The binder in this story covers a largely helical surface of small ribosomal subunit protein bS20c from red algae (Rhodophyta). A hydrophobic strip runs along that surface, with lysines and arginines toward one end and glutamates and amides toward the other.

The target sequence: MAKNLSAIKRIKTSERNRLINRKYKSVVKTLTKRCLMNIENLENSNLNDVQLSISQVYSKIDKAIKKGAFHPNTGARKKARLARIFAYAQKQQN

The starting binder, a nanobody: QVQLVESGGGSAQPGGSLRLSCAVSGSLSDLRYIGWFRQAPGKQRELVARITVVGGSKNYADSVKGRFTISRDNGWNTVYLQSNSLKPEDSAVYYCNVYKIDPDRLEEYDYWGQGTQVTVSS

Predicted starting complex, target first:
């Protein structure tokens, strides 16, 4: 049967997109977890290293948006929340 | 989802000691800080001591530095506050607090116990 080649192509494209989205979401999660650990250990860390960690998360979120893994609004929300968490941690430091 | 039960409160004479305990049950995933807060009548709740889960850093209010020590068991199932050289101004309800951050949504969660009364006679 000449199956609908357009439908077969659509299935393969959808699967590839799902895998790309999963990869970007997973990397963002891993970088975010590491960033949160650096923020938690702010007292024992160089402030510049913590800020670099935040910038790395932001950069990967932007790449994930460009690849379609996140909606721009989701990315903006994640960035804002991370910034608030960092600000809170700075206030708790003596 | 997290339940906190404080114990070890009571009455003390000035210069005395009390050891407060906080039993922590429920989900311990994404735990960031555990600490002790206190609130005297008519005053705002204030941080007494906090320990970070990563790195184990301890922070104390200036009013208790050198007198109070926060510690925990290896599993974070119990957190302690050793309160030495007690003063009348230490009289308050002491609350255990757990702070978590969900790394997927970056949502913050605060959990509080019901409190334990510490009374230092004047």
């Amino acid at each position: 049967m000449a199956k609908n080649l357009s439908a077969i192509k659509r299935i393969k494209t959808s699967e590839r997109n799902r895998l790309i989205n999963r990869k970007y979401k997973s990397v963002v999660k891993t970088l975010t977890k590491r960033c949160l650990m650096n923020i938690e250990n702010l007292e024992n860390s160089n402030l510049n290293d913590v800020q670099l960690s935040i910038s790395q998360v932001y950069s990967k979120i932007d790449k994930a948006i460009k690849k379609g893994a996140f909606h721009p609004n989701t990315g903006a929300r994640k960035k804002a929340r991370l910034a608030r968490i960092f600000a809170y941690a700075q206030k708790q430091q003596n | 989802q997290v339940q906190l039960v404080e114990s070890g409160g009571g009455s003390a004479q000035p210069g005395g000691s009390l050891r407060l305990s906080c039993a922590v049950s429920g989900s311990l995933s994404d735990l960031r800080y555990i600490g002790w807060f206190r609130q005297a009548p008519g005053k705002q709740r204030e941080l007494v001591a906090r320990i970070t889960v990563v790195g184990g850093s301890k922070n104390y209010a200036d009013s208790v530095k050198g007198r109070f020590t926060i510690s925990r068991d290896n599993g974070w199932n119990t957190v302690y506050l050793q309160s030495n050289s007690l003063k009348p101004e230490d009289s308050a309800v002491y609350y255990c607090n757990v702070y978590k951050i969900d790394p997927d949504r970056l949502e913050e969660y605060d959990y509080w116990g019901q409190g334990t009364q510490v009374t230092v006679s004047s």

Numbering is sequential along each chain, with no antibody scheme. Every structure and outcome here is an in silico prediction, and none is measured.

At the start, the binder's CDR3 loop sets I101 and L106 against target L36 and I85 and forms salt bridges to target K29, R81 and R84. CDR1 and CDR2 gather around target E40. Each candidate is made from the best design so far, the incumbent, and compared with it.

## Candidate 1: Y99L

Binder Y99, in CDR3, has no steady contact with the target. Y99L modifies the binder, and its predicted affinity falls sharply. The model cannot place the variant with confidence. No lost contact explains this, though the aromatic ring may support the loop. The starting design stays.

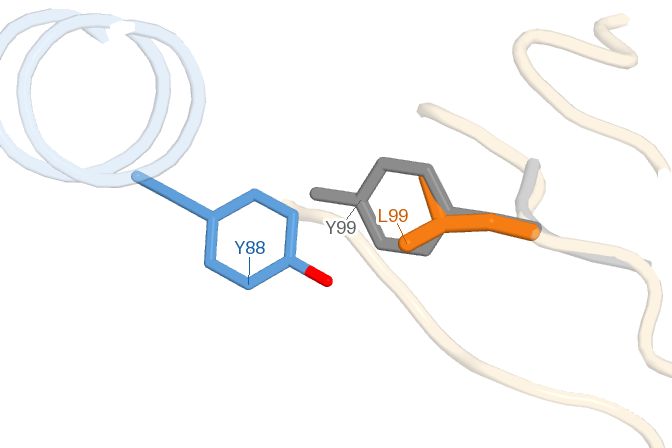
Y99L laid onto the earlier pose near target Y88, with the old side chain gray, the new one orange and target residues blue. The close-ups each come from a single predicted structure, whose polar contacts are dashed; the text follows the consensus of the predictions, so the two can differ.

## Candidate 2: S57T+Y99L

The same CDR3 mutation comes with one at binder S57, which grazes target N41, E43 and N44 from CDR2. With S57T+Y99L, the modelled complex weakens greatly, and its pose is uncertain. Y99L alone does as much, so we learn little about the threonine.

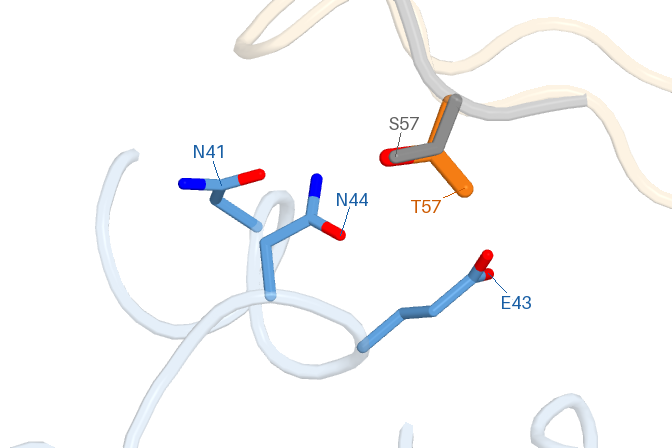
S57T laid onto the earlier pose, with target N41, E43 and N44.

## Candidate 3: R32K+R50G+S57R+D104E

Binder R32 rests on target L36 and pairs with E40, R50 hydrogen-bonds to Q92, and S57 is peripheral. D104 pairs with target K29 and makes a backbone hydrogen bond to K78. The predicted effect of the four mutations on binding is detrimental. No reliable pose emerges, and no single mutation can be blamed.

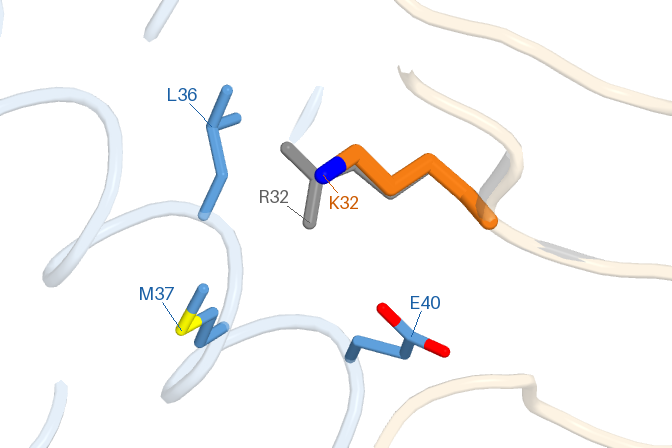
R32K laid onto the earlier pose, with target L36, M37 and E40.

## Candidate 4: R105L

Binder R105 makes a backbone hydrogen bond to target R81. Set against the incumbent, the R105L variant has inferior predicted binding and no trustworthy pose. Leucine keeps the same backbone groups, so that bond offers no ready explanation. The change may instead affect the shape of CDR3.

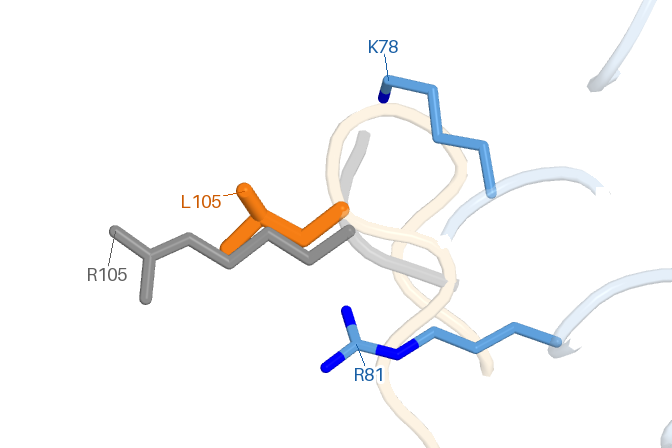
R105L, with target K78 and R81.

## Candidate 5: G55L+E107D

Binder G55 brushes target N41, and E107 forms a salt bridge with R81. With both changed, the predicted hold on the target is looser, and the placement is unclear. Aspartate may be too short to reach R81, or CDR2 may need glycine's flexibility.

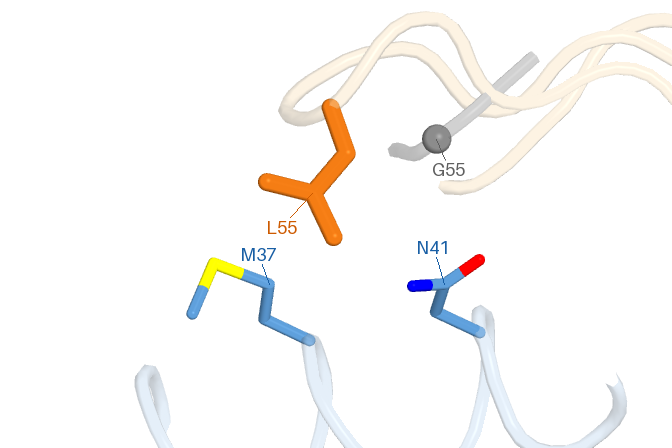
G55L, with target M37 and N41.

## Candidate 6: R32K+D104P

Binder R32 contacts target L36 and E40, while D104 engages K29 and K78. Through R32K+D104P, predicted affinity drops steeply, and no dependable pose remains. Proline restricts the backbone and could distort CDR3, but the lysine may contribute too.

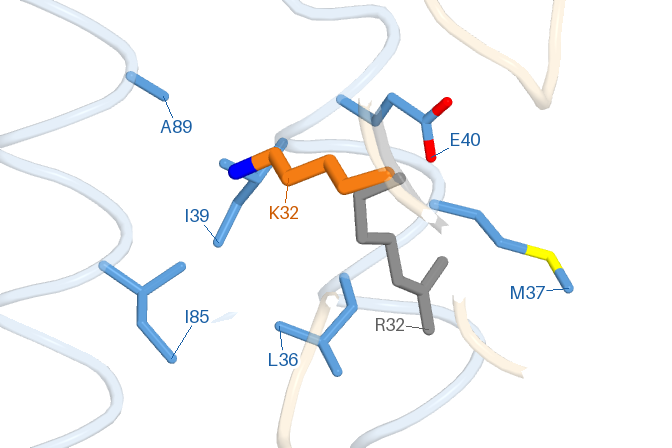
R32K laid onto the earlier pose, with target L36, M37, I39, E40, I85 and A89.

## Candidate 7: D104Y

This time binder D104, the salt-bridge partner of target K29, changes alone. With D104Y, the modelled complex stays about as strong as before. Tyrosine lies against K29 and keeps the backbone bond to K78, while binder V54 loses touch with target M37. The salt bridge appears replaceable, but the starting design remains the incumbent.

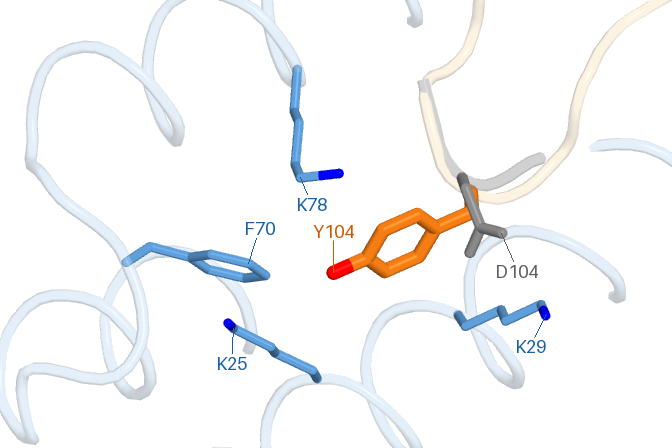
D104Y, with target K25, K29, F70 and K78.

## Candidate 8: D30K+Y33R+T52S+E108I

Binder D30 has no steady target contact, Y33 and T52 both lean on target E40, and E108 pairs with R84. The predicted effect of these mutations is favorable, and this becomes the incumbent.

R33 forms a salt bridge with target E43 and hydrogen-bonds to the backbone of E40. I108 settles against target I85 and Y88, and binder D110 gains a hydrogen bond to Y88. K30 still makes no steady contact, S52 only skims E40 and E43, and binder R32, V53 and V54 each lose a contact. A positive charge by the glutamates and a hydrophobic side chain on the strip are plausible reasons for the gain, though neither is tested alone.

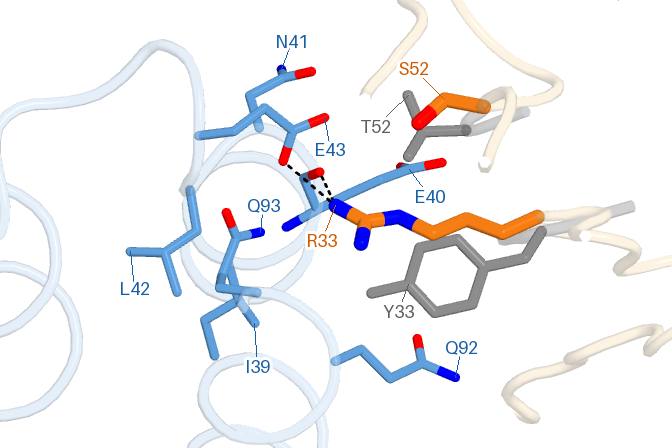
Y33R and T52S, with target I39, E40, N41, L42, E43, Q92 and Q93.

## Candidate 9: R50N

Binder R50, in CDR2, now lies against target Q92 and hydrogen-bonds to its backbone. Compared with the incumbent, R50N shows superior predicted binding and is carried forward.

Asparagine bonds to both the backbone and the side chain of Q92. Binder N59 also reaches target Q92 and Q93, and Y99 comes to rest on Q92. The shorter side chain probably lets the target's C-terminal end sit closer.

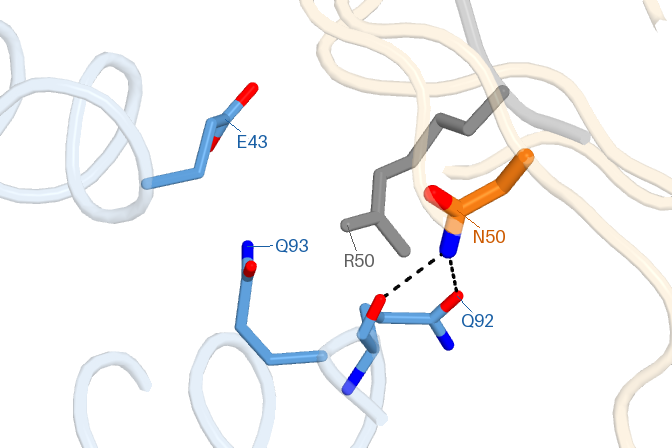
R50N, with target E43, Q92 and Q93.

## Candidate 10: Y99L

In the current incumbent, binder Y99 touches target Y88 and Q92. When it becomes leucine, the predicted grip is looser. L99 keeps Y88 but misses Q92, and binder S57 loses its hydrogen bond to target E43. Tyrosine's reach seems useful here, although its value in the starting design suggests a structural role as well.

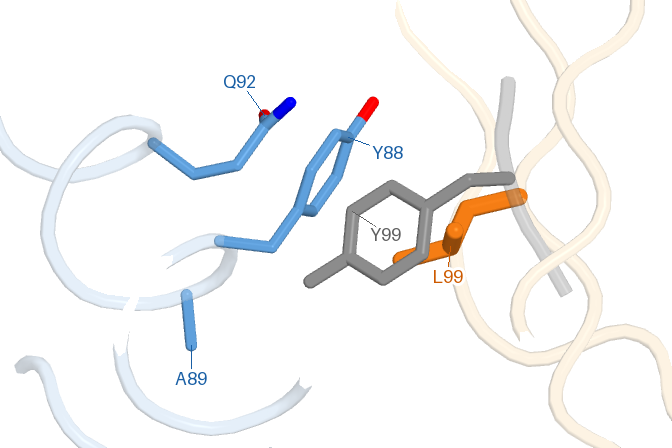
Y99L, with target Y88, A89 and Q92.

## Candidate 11: S57T

Binder S57 sits against target E43 and hydrogen-bonds to it. S57T alters the binder, and predicted affinity holds steady. Threonine stays in contact but loses the bond, which therefore seems to matter little. The incumbent is unchanged.

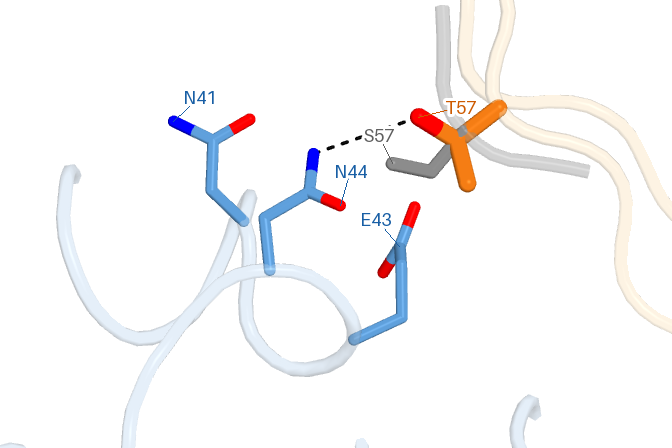
S57T, with target N41, E43 and N44.

## Candidate 12: N50R+S57T+D104E+I108A

Binder N50 bonds to target Q92, S57 bonds to E43, D104 pairs with K29, and I108 covers I85 and Y88. Owing to these four mutations, the modelled complex weakens considerably.

R50 keeps the bonds to Q92 and adds a salt bridge to E43, yet binder N59 and Y99 lose their contacts at Q92 and Q93. A108 has no steady partner, T57 just grazes N44, and E104 still pairs with K29. Reversing R50N and shrinking the hydrophobic side chain at 108 are the likeliest costs.

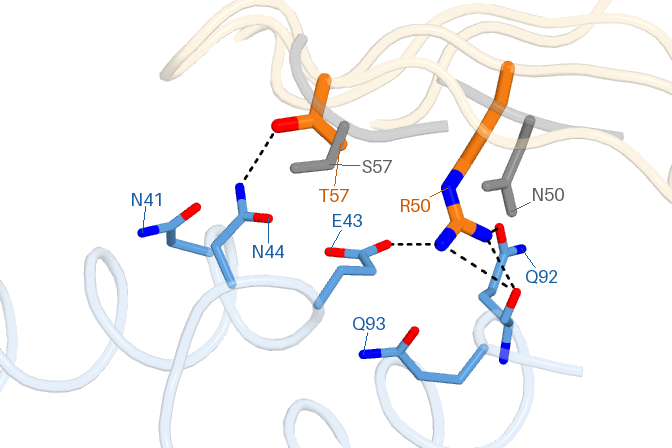
N50R and S57T, with target N41, E43, N44, Q92 and Q93.

## Candidate 13: S52T+D104E

Binder S52 lightly contacts target E40 and E43, and D104 pairs with K29. The computed effect of S52T+D104E is neutral, so the incumbent stays. T52 remains marginal and E104 preserves the salt bridge. Both positions seem to tolerate a conservative swap.

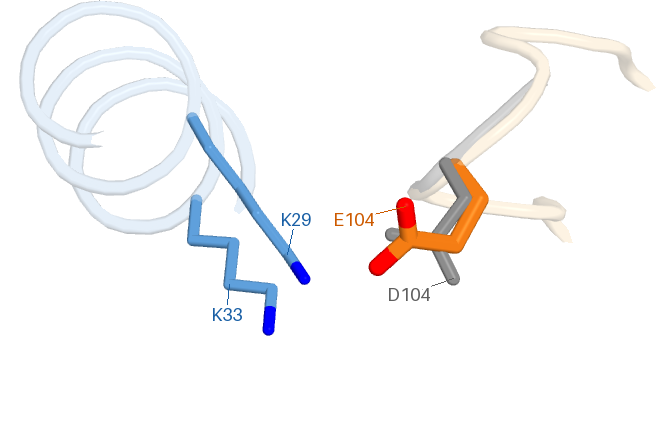
D104E, with target K29 and K33.

## Candidate 14: R32I+S57Q

Binder R32 forms a salt bridge with target E40, and S57 hydrogen-bonds to E43. Against the incumbent, this variant has superior predicted binding, and it takes over.

I32 lies on E40 without the charge pair, while Q57 only brushes E43 and N44. Two polar interactions disappear, so the contacts do not explain the gain, and neither mutation can claim it alone. Exposed polar pairs often add little because water competes for them.

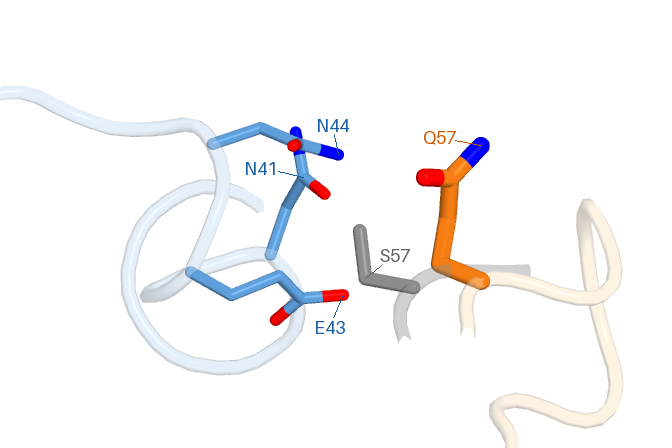
S57Q, with target N41, E43 and N44.

## Candidate 15: R33P+N50L+Y99F+E107F

Binder R33 pairs with target E43, N50 bonds to Q92, Y99 touches Y88 and Q92, and E107 pairs with R81. With all four replaced, the predicted hold is far looser, and the model finds no convincing pose. Removing so many polar groups at once probably leaves several target residues without partners, but the shares cannot be separated.

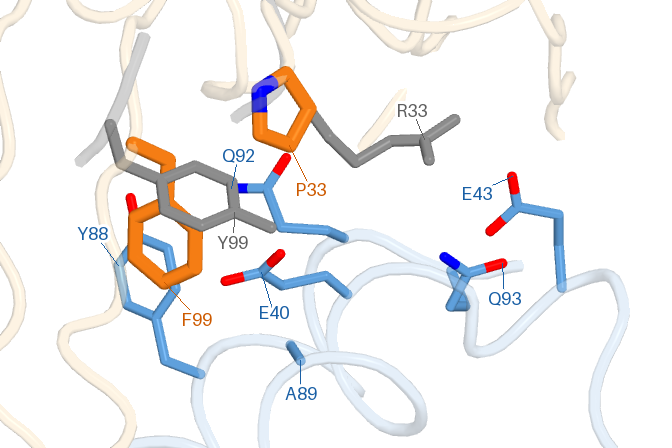
Y99F and R33P laid onto the earlier pose, with target E40, E43, Y88, A89, Q92 and Q93.

## Candidate 16: Y99I+I101V

Binder Y99 contacts target Y88 and Q92, while I101 nestles against L36 and I85. Through Y99I+I101V, predicted affinity falls a long way, and the pose becomes uncertain. Both side chains shrink, perhaps leaving gaps. The result echoes Y99L, so the valine's part is unknown.

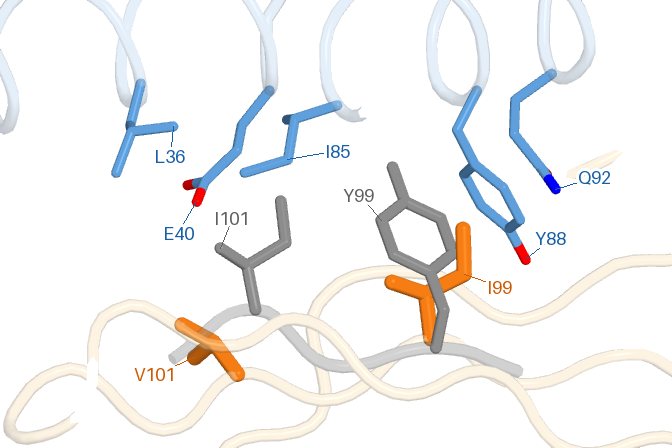
Y99I and I101V laid onto the earlier pose, with target L36, E40, I85, Y88 and Q92.

## Candidate 17: P103L

Binder P103, in CDR3, makes only glancing contact with target K33 and L36. Owing to P103L, the modelled complex weakens markedly. Leucine presses on both residues, but binder L106 loses target L36 and I108 loses R84. Proline may be holding the loop in a shape that seats its neighbours.

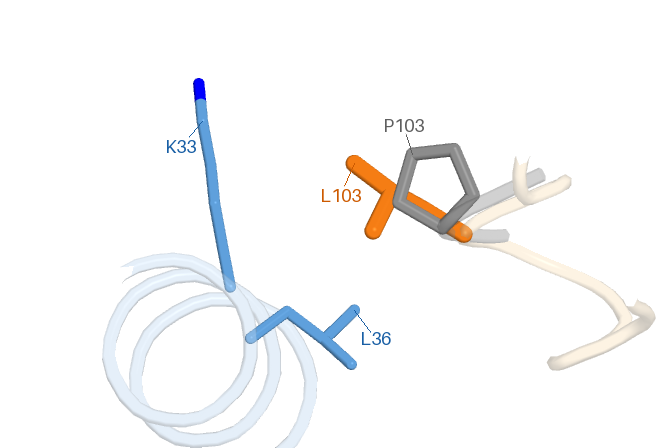
P103L, with target K33 and L36.

## Candidate 18: P103I

The same proline, at the fringe of target K33 and L36, now becomes isoleucine. The predicted effect is detrimental, though less so than with leucine. I103 contacts both residues, and binder I108 again loses target R84. Extra local contact apparently does not make up for proline's rigidity.

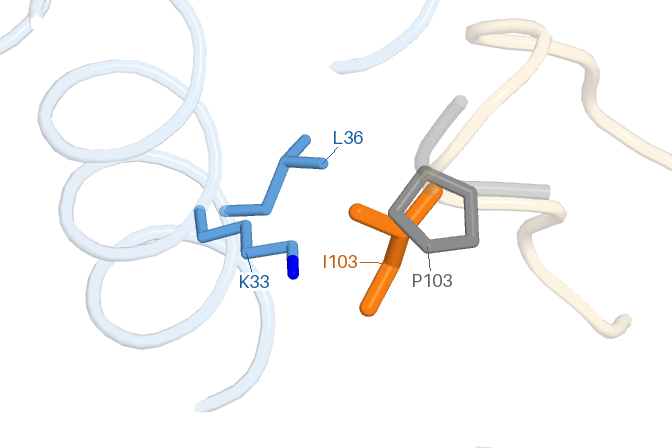
P103I, with target K33 and L36.

## Candidate 19: I101L+P103T

Binder I101 sits on target L36 and I85, with P103 skimming K33 and L36. Beside the incumbent, the I101L+P103T variant has inferior predicted binding.

L101 keeps I85 but trades L36 for E40, and T103 touches L36. Binder R33 gains a bond to the backbone of E40, while Y99 loses Q92. Losing the proline could be enough to explain the result, so the leucine's effect stays unresolved.

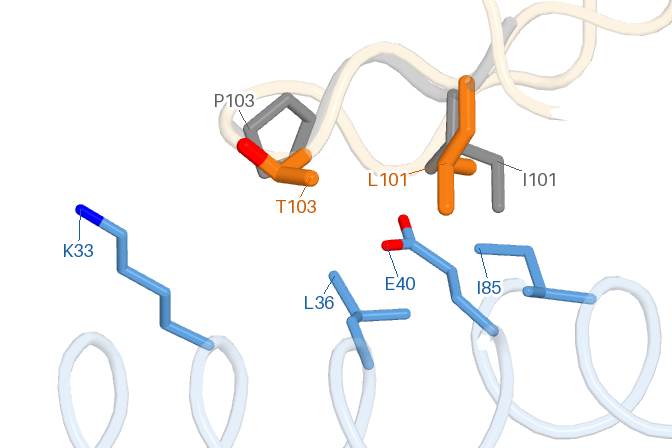
I101L and P103T, with target K33, L36, E40 and I85.

## The resulting design

The best design is candidate 14, which carries D30K+R32I+Y33R+R50N+T52S+S57Q+E108I. Its predicted binding is far better than the starting design's, and the modelled interface is moderately confident.

Its sequence: QVQLVESGGGSAQPGGSLRLSCAVSGSLSKLIRIGWFRQAPGKQRELVANISVVGGQKNYADSVKGRFTISRDNGWNTVYLQSNSLKPEDSAVYYCNVYKIDPDRLEIYDYWGQGTQVTVSS

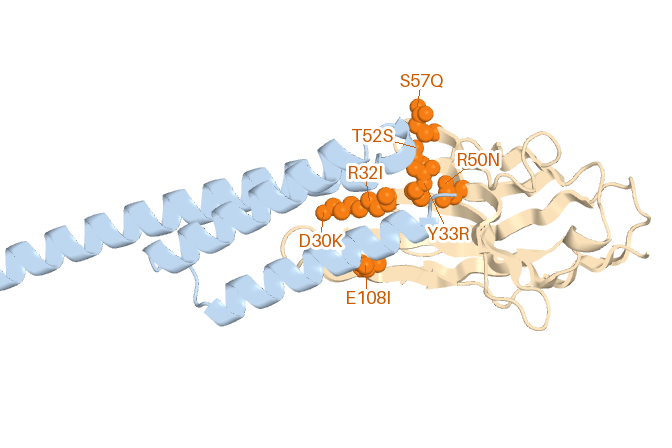
The final complex, with the target pale blue, the binder pale orange and side chains that differ from the start as orange spheres.

## What this target wants

The predictions favor hydrophobic CDR3 side chains over the target's L36, I85 and Y88: binder I101, L106 and I108, with tyrosine at 99 reaching Y88 and Q92. Around them, the best design pairs binder R33 with target E43 and E107 with R81, and D110 hydrogen-bonds to Y88.

At target Q92, they favor a short amide at binder position 50 over arginine. Binder N59 and N97 add hydrogen bonds there, and framework residues F37, L47 and D62 meet the target's tail from Q92 to N94.

Binder positions 52, 57 and 104 tolerate some variation, and the salt bridges to target K29 and E40 look dispensable. The predictions argue against aliphatic replacements for Y99, leucine at 105 and giving up P103, even for a side chain that touches more of the target.